# Tuning a nanobody against a sacred lotus Bet v I protein

The nanobody covers a patch of β-strands, edged by helix and loop residues, on a Bet v I/Major latex protein domain-containing protein from Nelumbo nucifera. The patch includes the target's N-terminus and mixes nonpolar side chains with threonines, lysines and glutamates.

Target: MALTGTVQIEKEIQSSPKKFFHRFMDLPSHFHKAVGHDSHRSTLLEGDGKNVGSLLHFNYALDGTTVRGTVFKIEALHEEKYLVIFGGHEGDALKRYKVVKIIYQVIPKHPKSSVICSIEYEKLNESVPDPTDYVNYGGKIIEGIDGIALQD

Starting nanobody: QVQLVESGGALVQPGGSLRLSCAASGFTVFESLMRWYRQAPGKEREWVATIFSFTTSTAYEDSVKGRFTISRDDARNTVYLQMNSLKPEDTAVYYCAKDNVSYYYRHSTDSWGQGTQVTVSS

Co-folded model of the target and the binder:
């Protein structure tokens, strides 16, 4: 009976991988616009926001109404692969998951690239659902950042 | 094509230790969520341990916590299960697996090896 697993979503993007990833790695500047809601914010707490060890606070509403807060730590960054991992450090996501690792990777492809958002997790207990609400929200972030990257 | 080959299973006495290996090809172990499962005779396959992608984070089934350690060697593309303080209840065929993904859109294709037998008895 495994409490661990992975859920993921893949979104096609119109922007180039490099431009998308550059905008994505500056989430505090773009998060509000990307998700289109006043209560959704990303705030840098520690580090530069672009290196392993940085802490970022996110306010978000998965259902569109209840605002939640979670601090994520950048746990891995591989720029050559357009890959970054945000690990849940403290806050509302950790009320259901002992481990929540949100992995974004841009996949360069022809004719259009895509971005995969994967969530690797460990549930606190068997009654906790898979984090499909979080991964769907990750898909919205991808779409929003793509829109911002295209406006350049 | 994904291949997983488990090895290192043996007969050991209670209290003994054993290290299982899972050699992988066709994918990069470091970039995947990897698991060990076990199946005792007449029982369903049960989860034992997980190592998460790109990090050293791990998770364990309660009955093995503190006794078993999952790890990996990126250079050899291999996953290990170090089993200490072995008990008769640990007797099973042990299987390595590449992650079990639940999608809205896509499924991962898991591969399993043939397993390696661990027997703990006097």
């Amino acid at each position: 009976m495994a409490l661990t697993g992975t859920v993921q979503i893949e979104k096609e993007i119109q922007s180039s991988p490099k431009k998308f990833f550059h905008r994505f790695m500056d989430l505090p500047s773009h998060f509000h616009k990307a998700v289109g809601h006043d209560s959704h914010r990303s705030t840098l707490l520690e580090g530069d926001g672009k290196n392993v060890g940085s802490l970022l606070h996110f306010n978000y509403a998965l259902d569109g109404t209840t605002v939640r807060g979670t601090v994520f730590k950048i746990e891995a960054l591989h720029e050559e692969k357009y890959l970054v991992i945000f690990g849940g450090h403290e806050g509302d996501a950790l009320k259901r998951y002992k481990v929540v690792k949100i992995i974004y990777q841009v996949i360069p492809k022809h004719p259009k690239s895509s971005v995969i958002c994967s969530i690797e997790y460990e549930k606190l207990n068997e009654s906790v659902p898979d984090p499909t609400d979080y991964v769907n929200y990750g898909g919205k972030i991808i779409e929003g950042i793509d829109g911002i990257a295209l406006q350049d | 094509q994904v291949q997983l080959v488990e090895s290192g299973g043996a007969l050991v006495q209670p209290g003994g230790s054993l290290r299982l290996s899972c050699a992988a090809s066709g994918f990069t172990v470091f970039e995947s969520l990897m698991r060990w499962y076990r199946q005792a005779p007449g029982k369903e396959r049960e989860w034992v341990a997980t190592i998460f992608s790109f990090t050293t984070s791990t998770a364990y089934e309660d009955s093995v916590k503190g006794r078993f350690t999952i790890s990996r060697d990126d250079a050899r593309n291999t996953v290990y299960l170090q089993m200490n303080s072995l008990k008769p209840e640990d007797t099973a065929v042990y299987y390595c697996a590449k992650d079990n993904v639940s999608y809205y859109y896509r499924h991962s294709t898991d591969s399993w090896g043939q397993g390696t037998q661990v027997t703990v008895s006097s």

All structures and binding effects here are computed, not measured. Numbering runs sequentially along each chain rather than following an antibody scheme. Each mutant is compared with the template, the best design so far.

## F52M

Problem: What is the expected effect of F52M, in CDR2?

Solution: It is expected to diminish binding. The binder's F52 lies against target T4, V99, K101, E120 and Y121, whereas the mutant cannot be placed reliably. Flexible methionine may be a poor substitute for a broad, rigid ring.

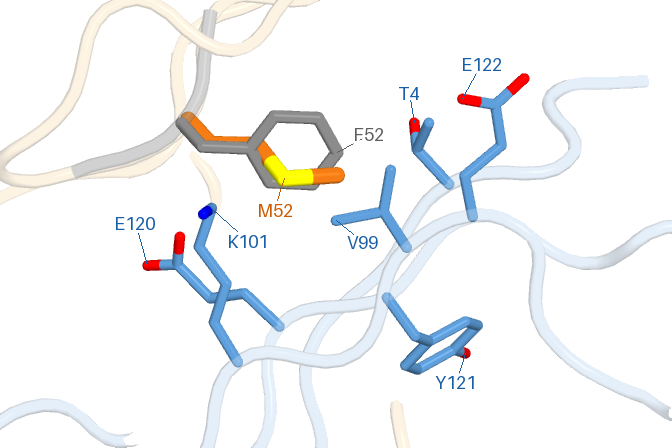
F52M, with the old side chain gray, the new one orange, and target T4, V99, K101, E120, Y121 and E122 blue. Each close-up shows one of several predicted models, with close polar atoms joined by dashes; the text goes by what most predictions agree on, which may be fewer bonds.

## F52K

Problem: Is the F52K mutant a stronger binder than the template?

Solution: No, it is predicted to be far weaker, with no dependable binding pose. Lysine probably gives up the ring's contacts while bringing a positive charge close to target K101.

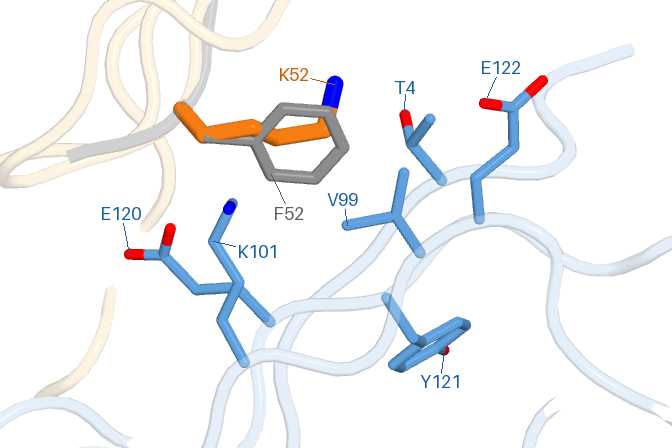
F52K laid onto the template's pose, with target T4, V99, K101 and E120.

## T50F

Problem: Would T50F, also in CDR2, bind better or worse?

Solution: Worse; predicted binding drops sharply. The binder's T50 nestles against target T4 and hydrogen-bonds to it. The mutant's placement is uncertain, but phenylalanine lacks the hydroxyl and is probably too bulky.

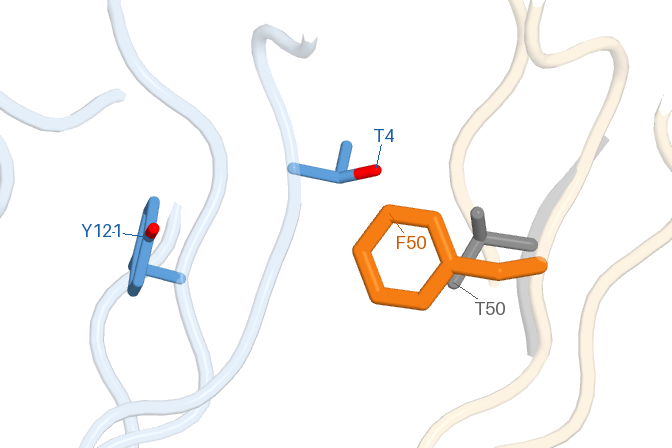
T50F with target T4 and Y121.

## F52R

Problem: How should F52R affect binding?

Solution: It is expected to weaken it. No trustworthy pose emerges to show what replaces the ring's contacts. Like methionine and lysine, arginine is long and flexible, which suggests that this spot prefers an aromatic shape.

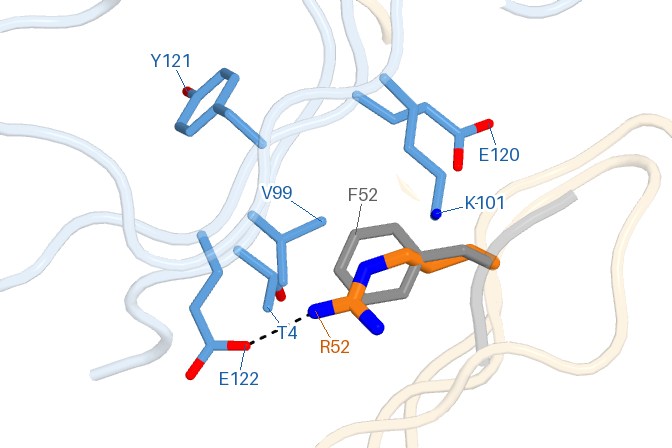
F52R with target T4, V99, K101 and E120.

## Y105G

Problem: Does Y105G, in CDR3, make a stronger binder?

Solution: Yes, it is predicted to be stronger, and it becomes the template. Tyrosine touches target I9, while glycine has no steady partner, and binder L33 gains a contact with target G5. Removing the bulk may let the nanobody settle more comfortably.

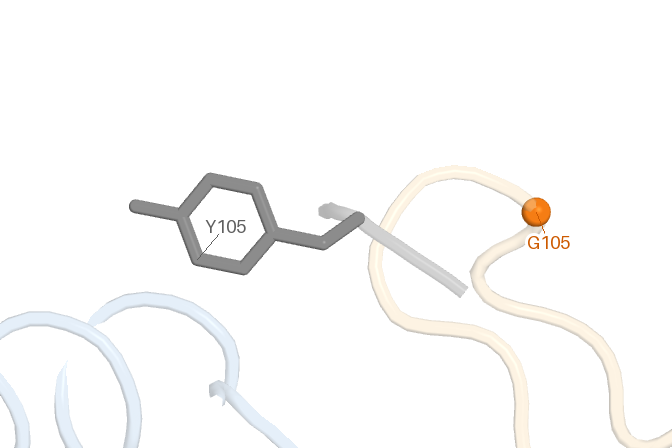
Y105G, with the old binder laid onto the new pose.

## V101K

Problem: If I order V101K, in CDR3, should I expect better or worse binding?

Solution: Neither; the prediction is about the same, so valine stays. Lysine keeps valine's contacts with target T6 and Q8 and also reaches S118. Binder W47 gains target T4, but binder T55 loses target K101, so the changes may cancel.

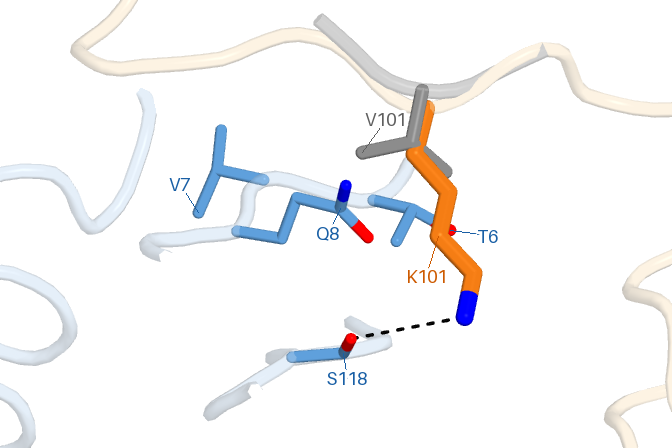
V101K with target T6, V7, Q8 and S118.

## T50Y

Problem: What is T50Y expected to do to binding?

Solution: It is expected to diminish it greatly, and the modelled complex becomes unreliable. Tyrosine has a hydroxyl, but probably holds it too far out to copy threonine's bond to target T4. As with phenylalanine, crowding is a likely cause.

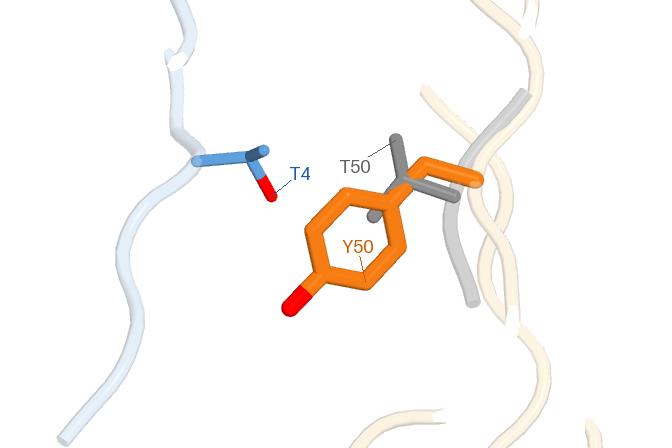
T50Y with target T4.

## L33N

Problem: Is L33N, in CDR1, stronger than the template?

Solution: No, it is predicted to be far weaker. The binder's L33 rests against target G5 and E120, while the mutant finds no convincing pose. Asparagine is similar in size but polar, and burying its amide without partners may be costly.

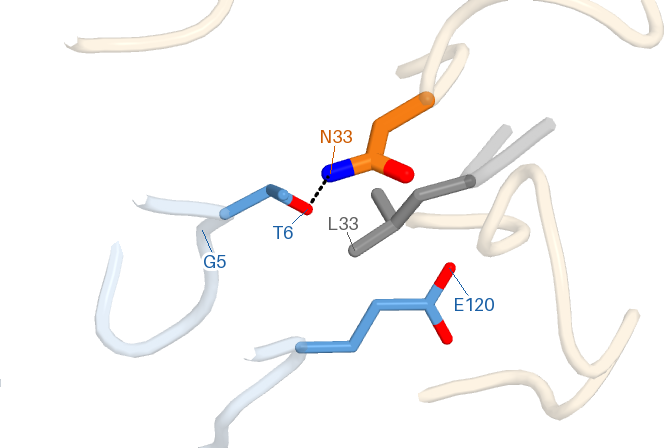
L33N with target G5, T6 and E120.

## F54R

Problem: Does F54R, in CDR2, bind better or worse?

Solution: Better; predicted binding improves, and the mutation joins the template. Arginine keeps the contacts with target L83 and I85 but loses H78. Binder W47 gains target L3, while binder E31 loses its salt bridge to target K81. Arginine's stem may cover the nonpolar patch while its tip stays in water, though the contacts do not clearly explain the gain.

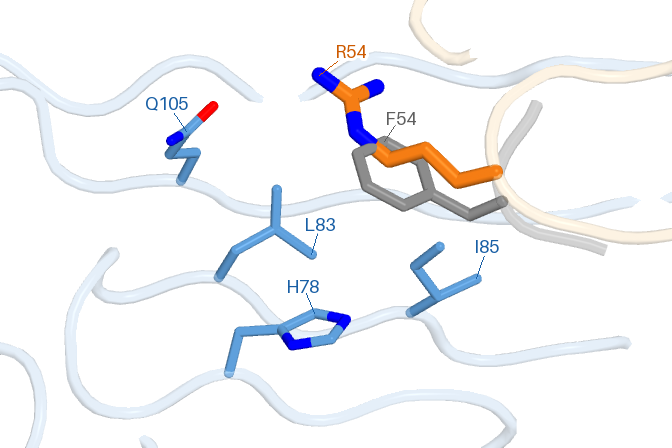
F54R with target H78, L83, I85 and Q105.

## R54M

Problem: What effect should we expect from R54M?

Solution: A large loss of binding is expected. Methionine still touches target L83 and I85, and binder E31 even regains its salt bridge to target K81. These contacts do not account for the drop, although arginine's charge may matter.

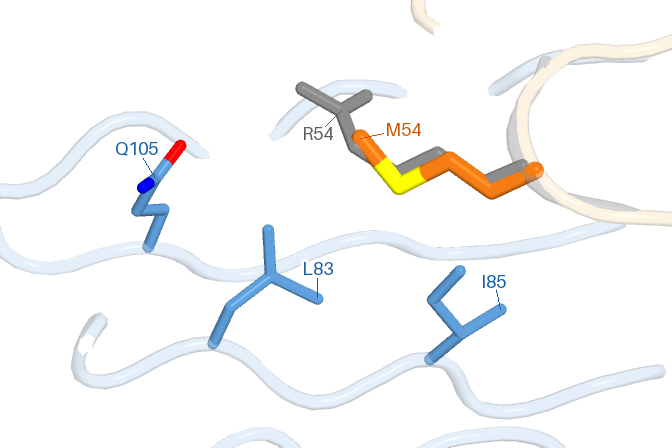
R54M with target L83, I85 and Q105.

## S57F

Problem: Does S57F, in CDR2, strengthen binding?

Solution: No, predicted binding is far weaker. The binder's S57 hydrogen-bonds to target K101, and the mutant's position on the target is unresolved. Phenylalanine cannot make that bond and may crowd the lysine.

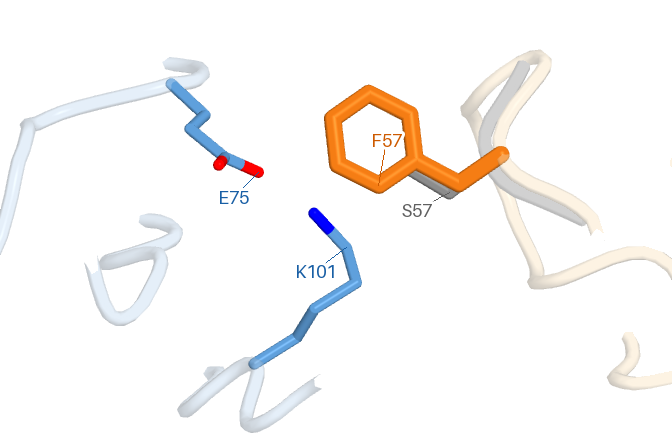
S57F with target E75 and K101.

## R54V

Problem: Would R54V bind better or worse than the template?

Solution: Worse; computed binding drops. Valine trades target L83 and I85 for I103 and a backbone hydrogen bond to E120, while binder T55 picks up I85 and bonds to E120. Binder L33, W47 and F52 lose target E120, L3 and V99, respectively. The loop seems to rearrange at the expense of other contacts.

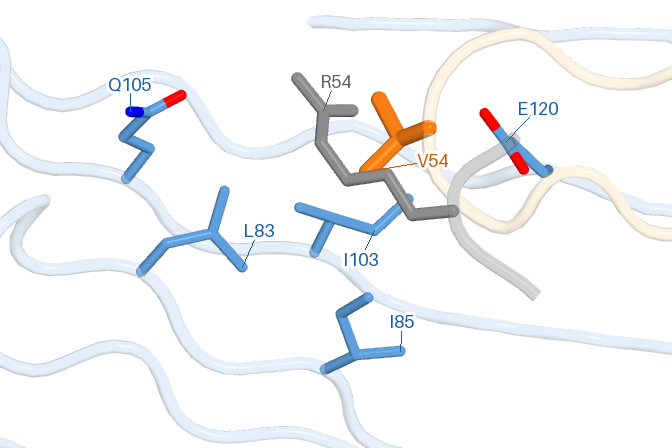
R54V with target L83, I85, I103 and E120.

## G105D

Problem: How is G105D expected to change binding?

Solution: It is expected to reduce it. Glycine only grazes target V7 and T132, aspartate finds no lasting partner, and binder R54 loses target L83. Together with the tyrosine result, this suggests that a side chain here is a burden.

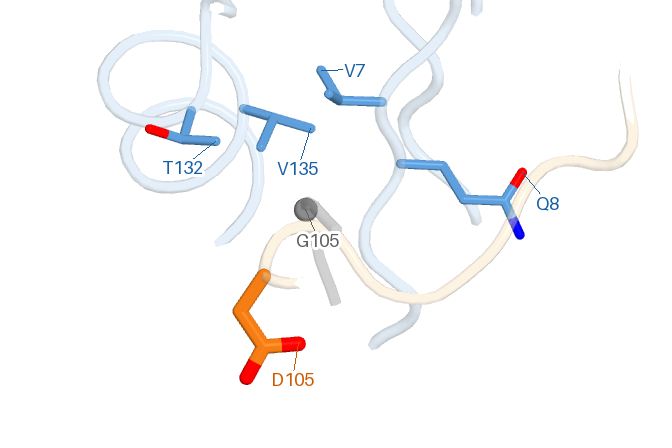
G105D with target V7, Q8, T132 and V135.

## D99E

Problem: Is D99E, in CDR3, a stronger binder?

Solution: Yes, it is predicted to be stronger and becomes the template. Aspartate hydrogen-bonds to target T6. Glutamate keeps that bond, adds one to the T6 backbone and fits against target G5 and T6, probably thanks to its extra carbon of reach. Binder E31 also recovers its salt bridge to target K81, and binder Y104 gains a hydrogen bond to target N136.

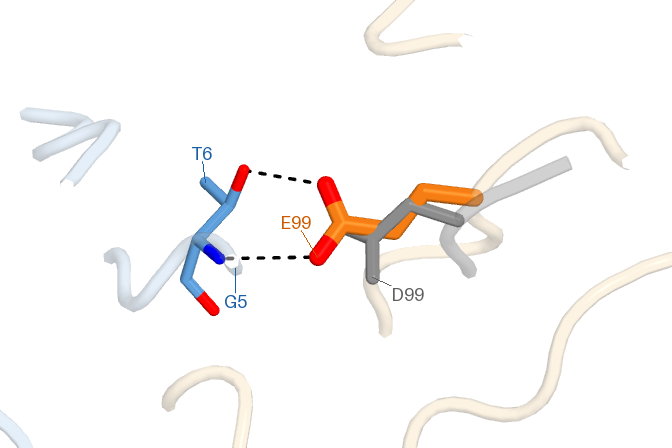
D99E with target G5 and T6.

## T56S

Problem: If I order T56S, in CDR2, will it bind better or worse?

Solution: Neither; predicted binding is about the same, and threonine stays. Neither side chain steadily engages the target, so losing a methyl group probably matters little.

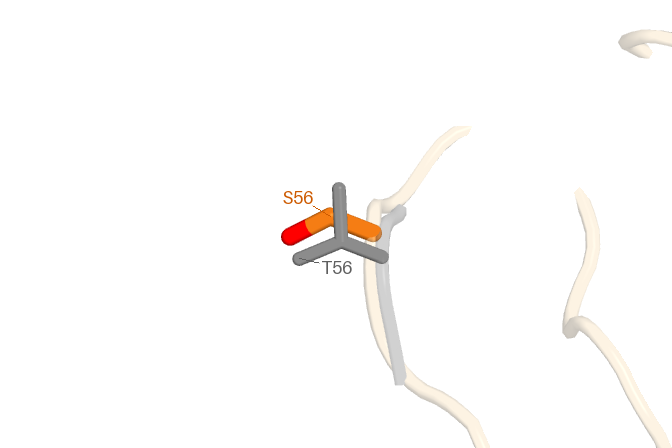
A close-up of T56S.

## H107P

Problem: What is the expected effect of H107P, in CDR3?

Solution: Essentially none is expected, and the template is unchanged. Histidine has no stable contact and proline merely brushes target D130, suggesting a peripheral position.

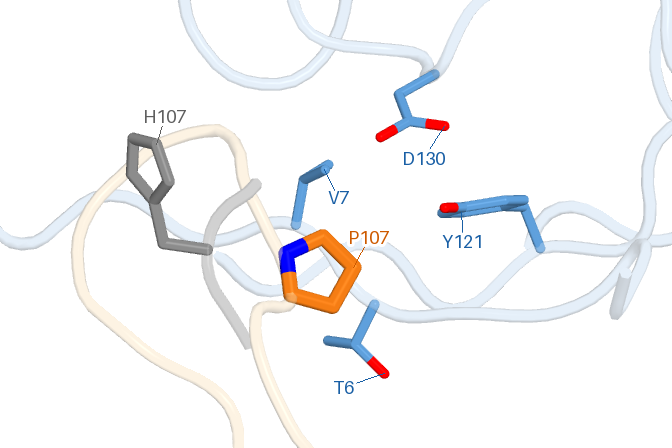
H107P, with the old binder laid onto the new pose, beside target T6, V7, Y121 and D130.

## E99Q

Problem: Is the E99Q mutant stronger than the template?

Solution: No, it is predicted to be far weaker. Glutamine still touches target T6 but loses the hydrogen bonds to it and the contact with G5. Binder R35 also loses a hydrogen bond to target T4, as does binder S57 to target K101. Since the length hardly changes, the carboxylate is probably what suits this strand: both its oxygens can accept hydrogen bonds.

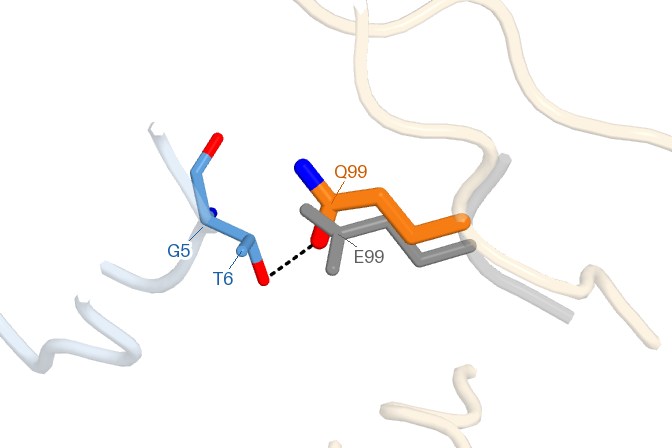
E99Q with target G5 and T6.

## R54L

Problem: Does R54L bind better or worse?

Solution: Worse; modelled binding falls steeply. The pose shifts, and leucine leaves target L83 and I85 for I103 and E120. Binder R35 and T55 find new contacts, but binder E31, L33 and W47 lose target K81, E120 and L3, respectively. Every nonpolar residue tried here trails arginine, suggesting that hydrophobic contact alone is not enough.

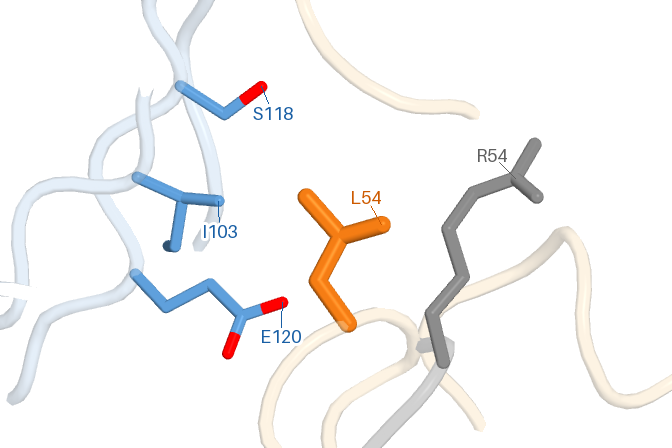
R54L, with the old binder laid onto the new pose, beside target I103, S118 and E120.

## The final design: F54R, D99E and Y105G

The best design carries these three mutations. It is predicted to bind far better than the start, with a confidently modelled interface.

Final nanobody: QVQLVESGGALVQPGGSLRLSCAASGFTVFESLMRWYRQAPGKEREWVATIFSRTTSTAYEDSVKGRFTISRDDARNTVYLQMNSLKPEDTAVYYCAKENVSYYGRHSTDSWGQGTQVTVSS

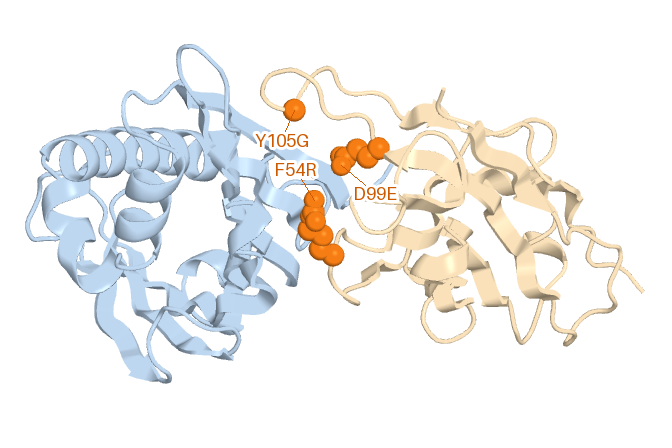
The final complex, with the target pale blue, the binder pale orange, and the F54R, D99E and Y105G changes as orange spheres.

## What this target wants

Along the target's N-terminal strand, the predictions favor well-placed hydrogen bonds: binder R35 and a small T50 at target T4, and a long, acidic E99 at target T6. They also favor nonpolar L33 beside target G5.

On the neighboring strands, they favor the binder's aromatic F52, a small, polar S57 facing target K101, and R54 over target L83 and I85. Binder W47, S53 and Y104 also carry the modelled interface, though they, like R35, are not varied here.

The predictions argue against rings at binder positions 50 and 57, flexible chains at 52, amides at 33 and 99, and nonpolar replacements at 54. At 105, they prefer glycine to either tyrosine or aspartate.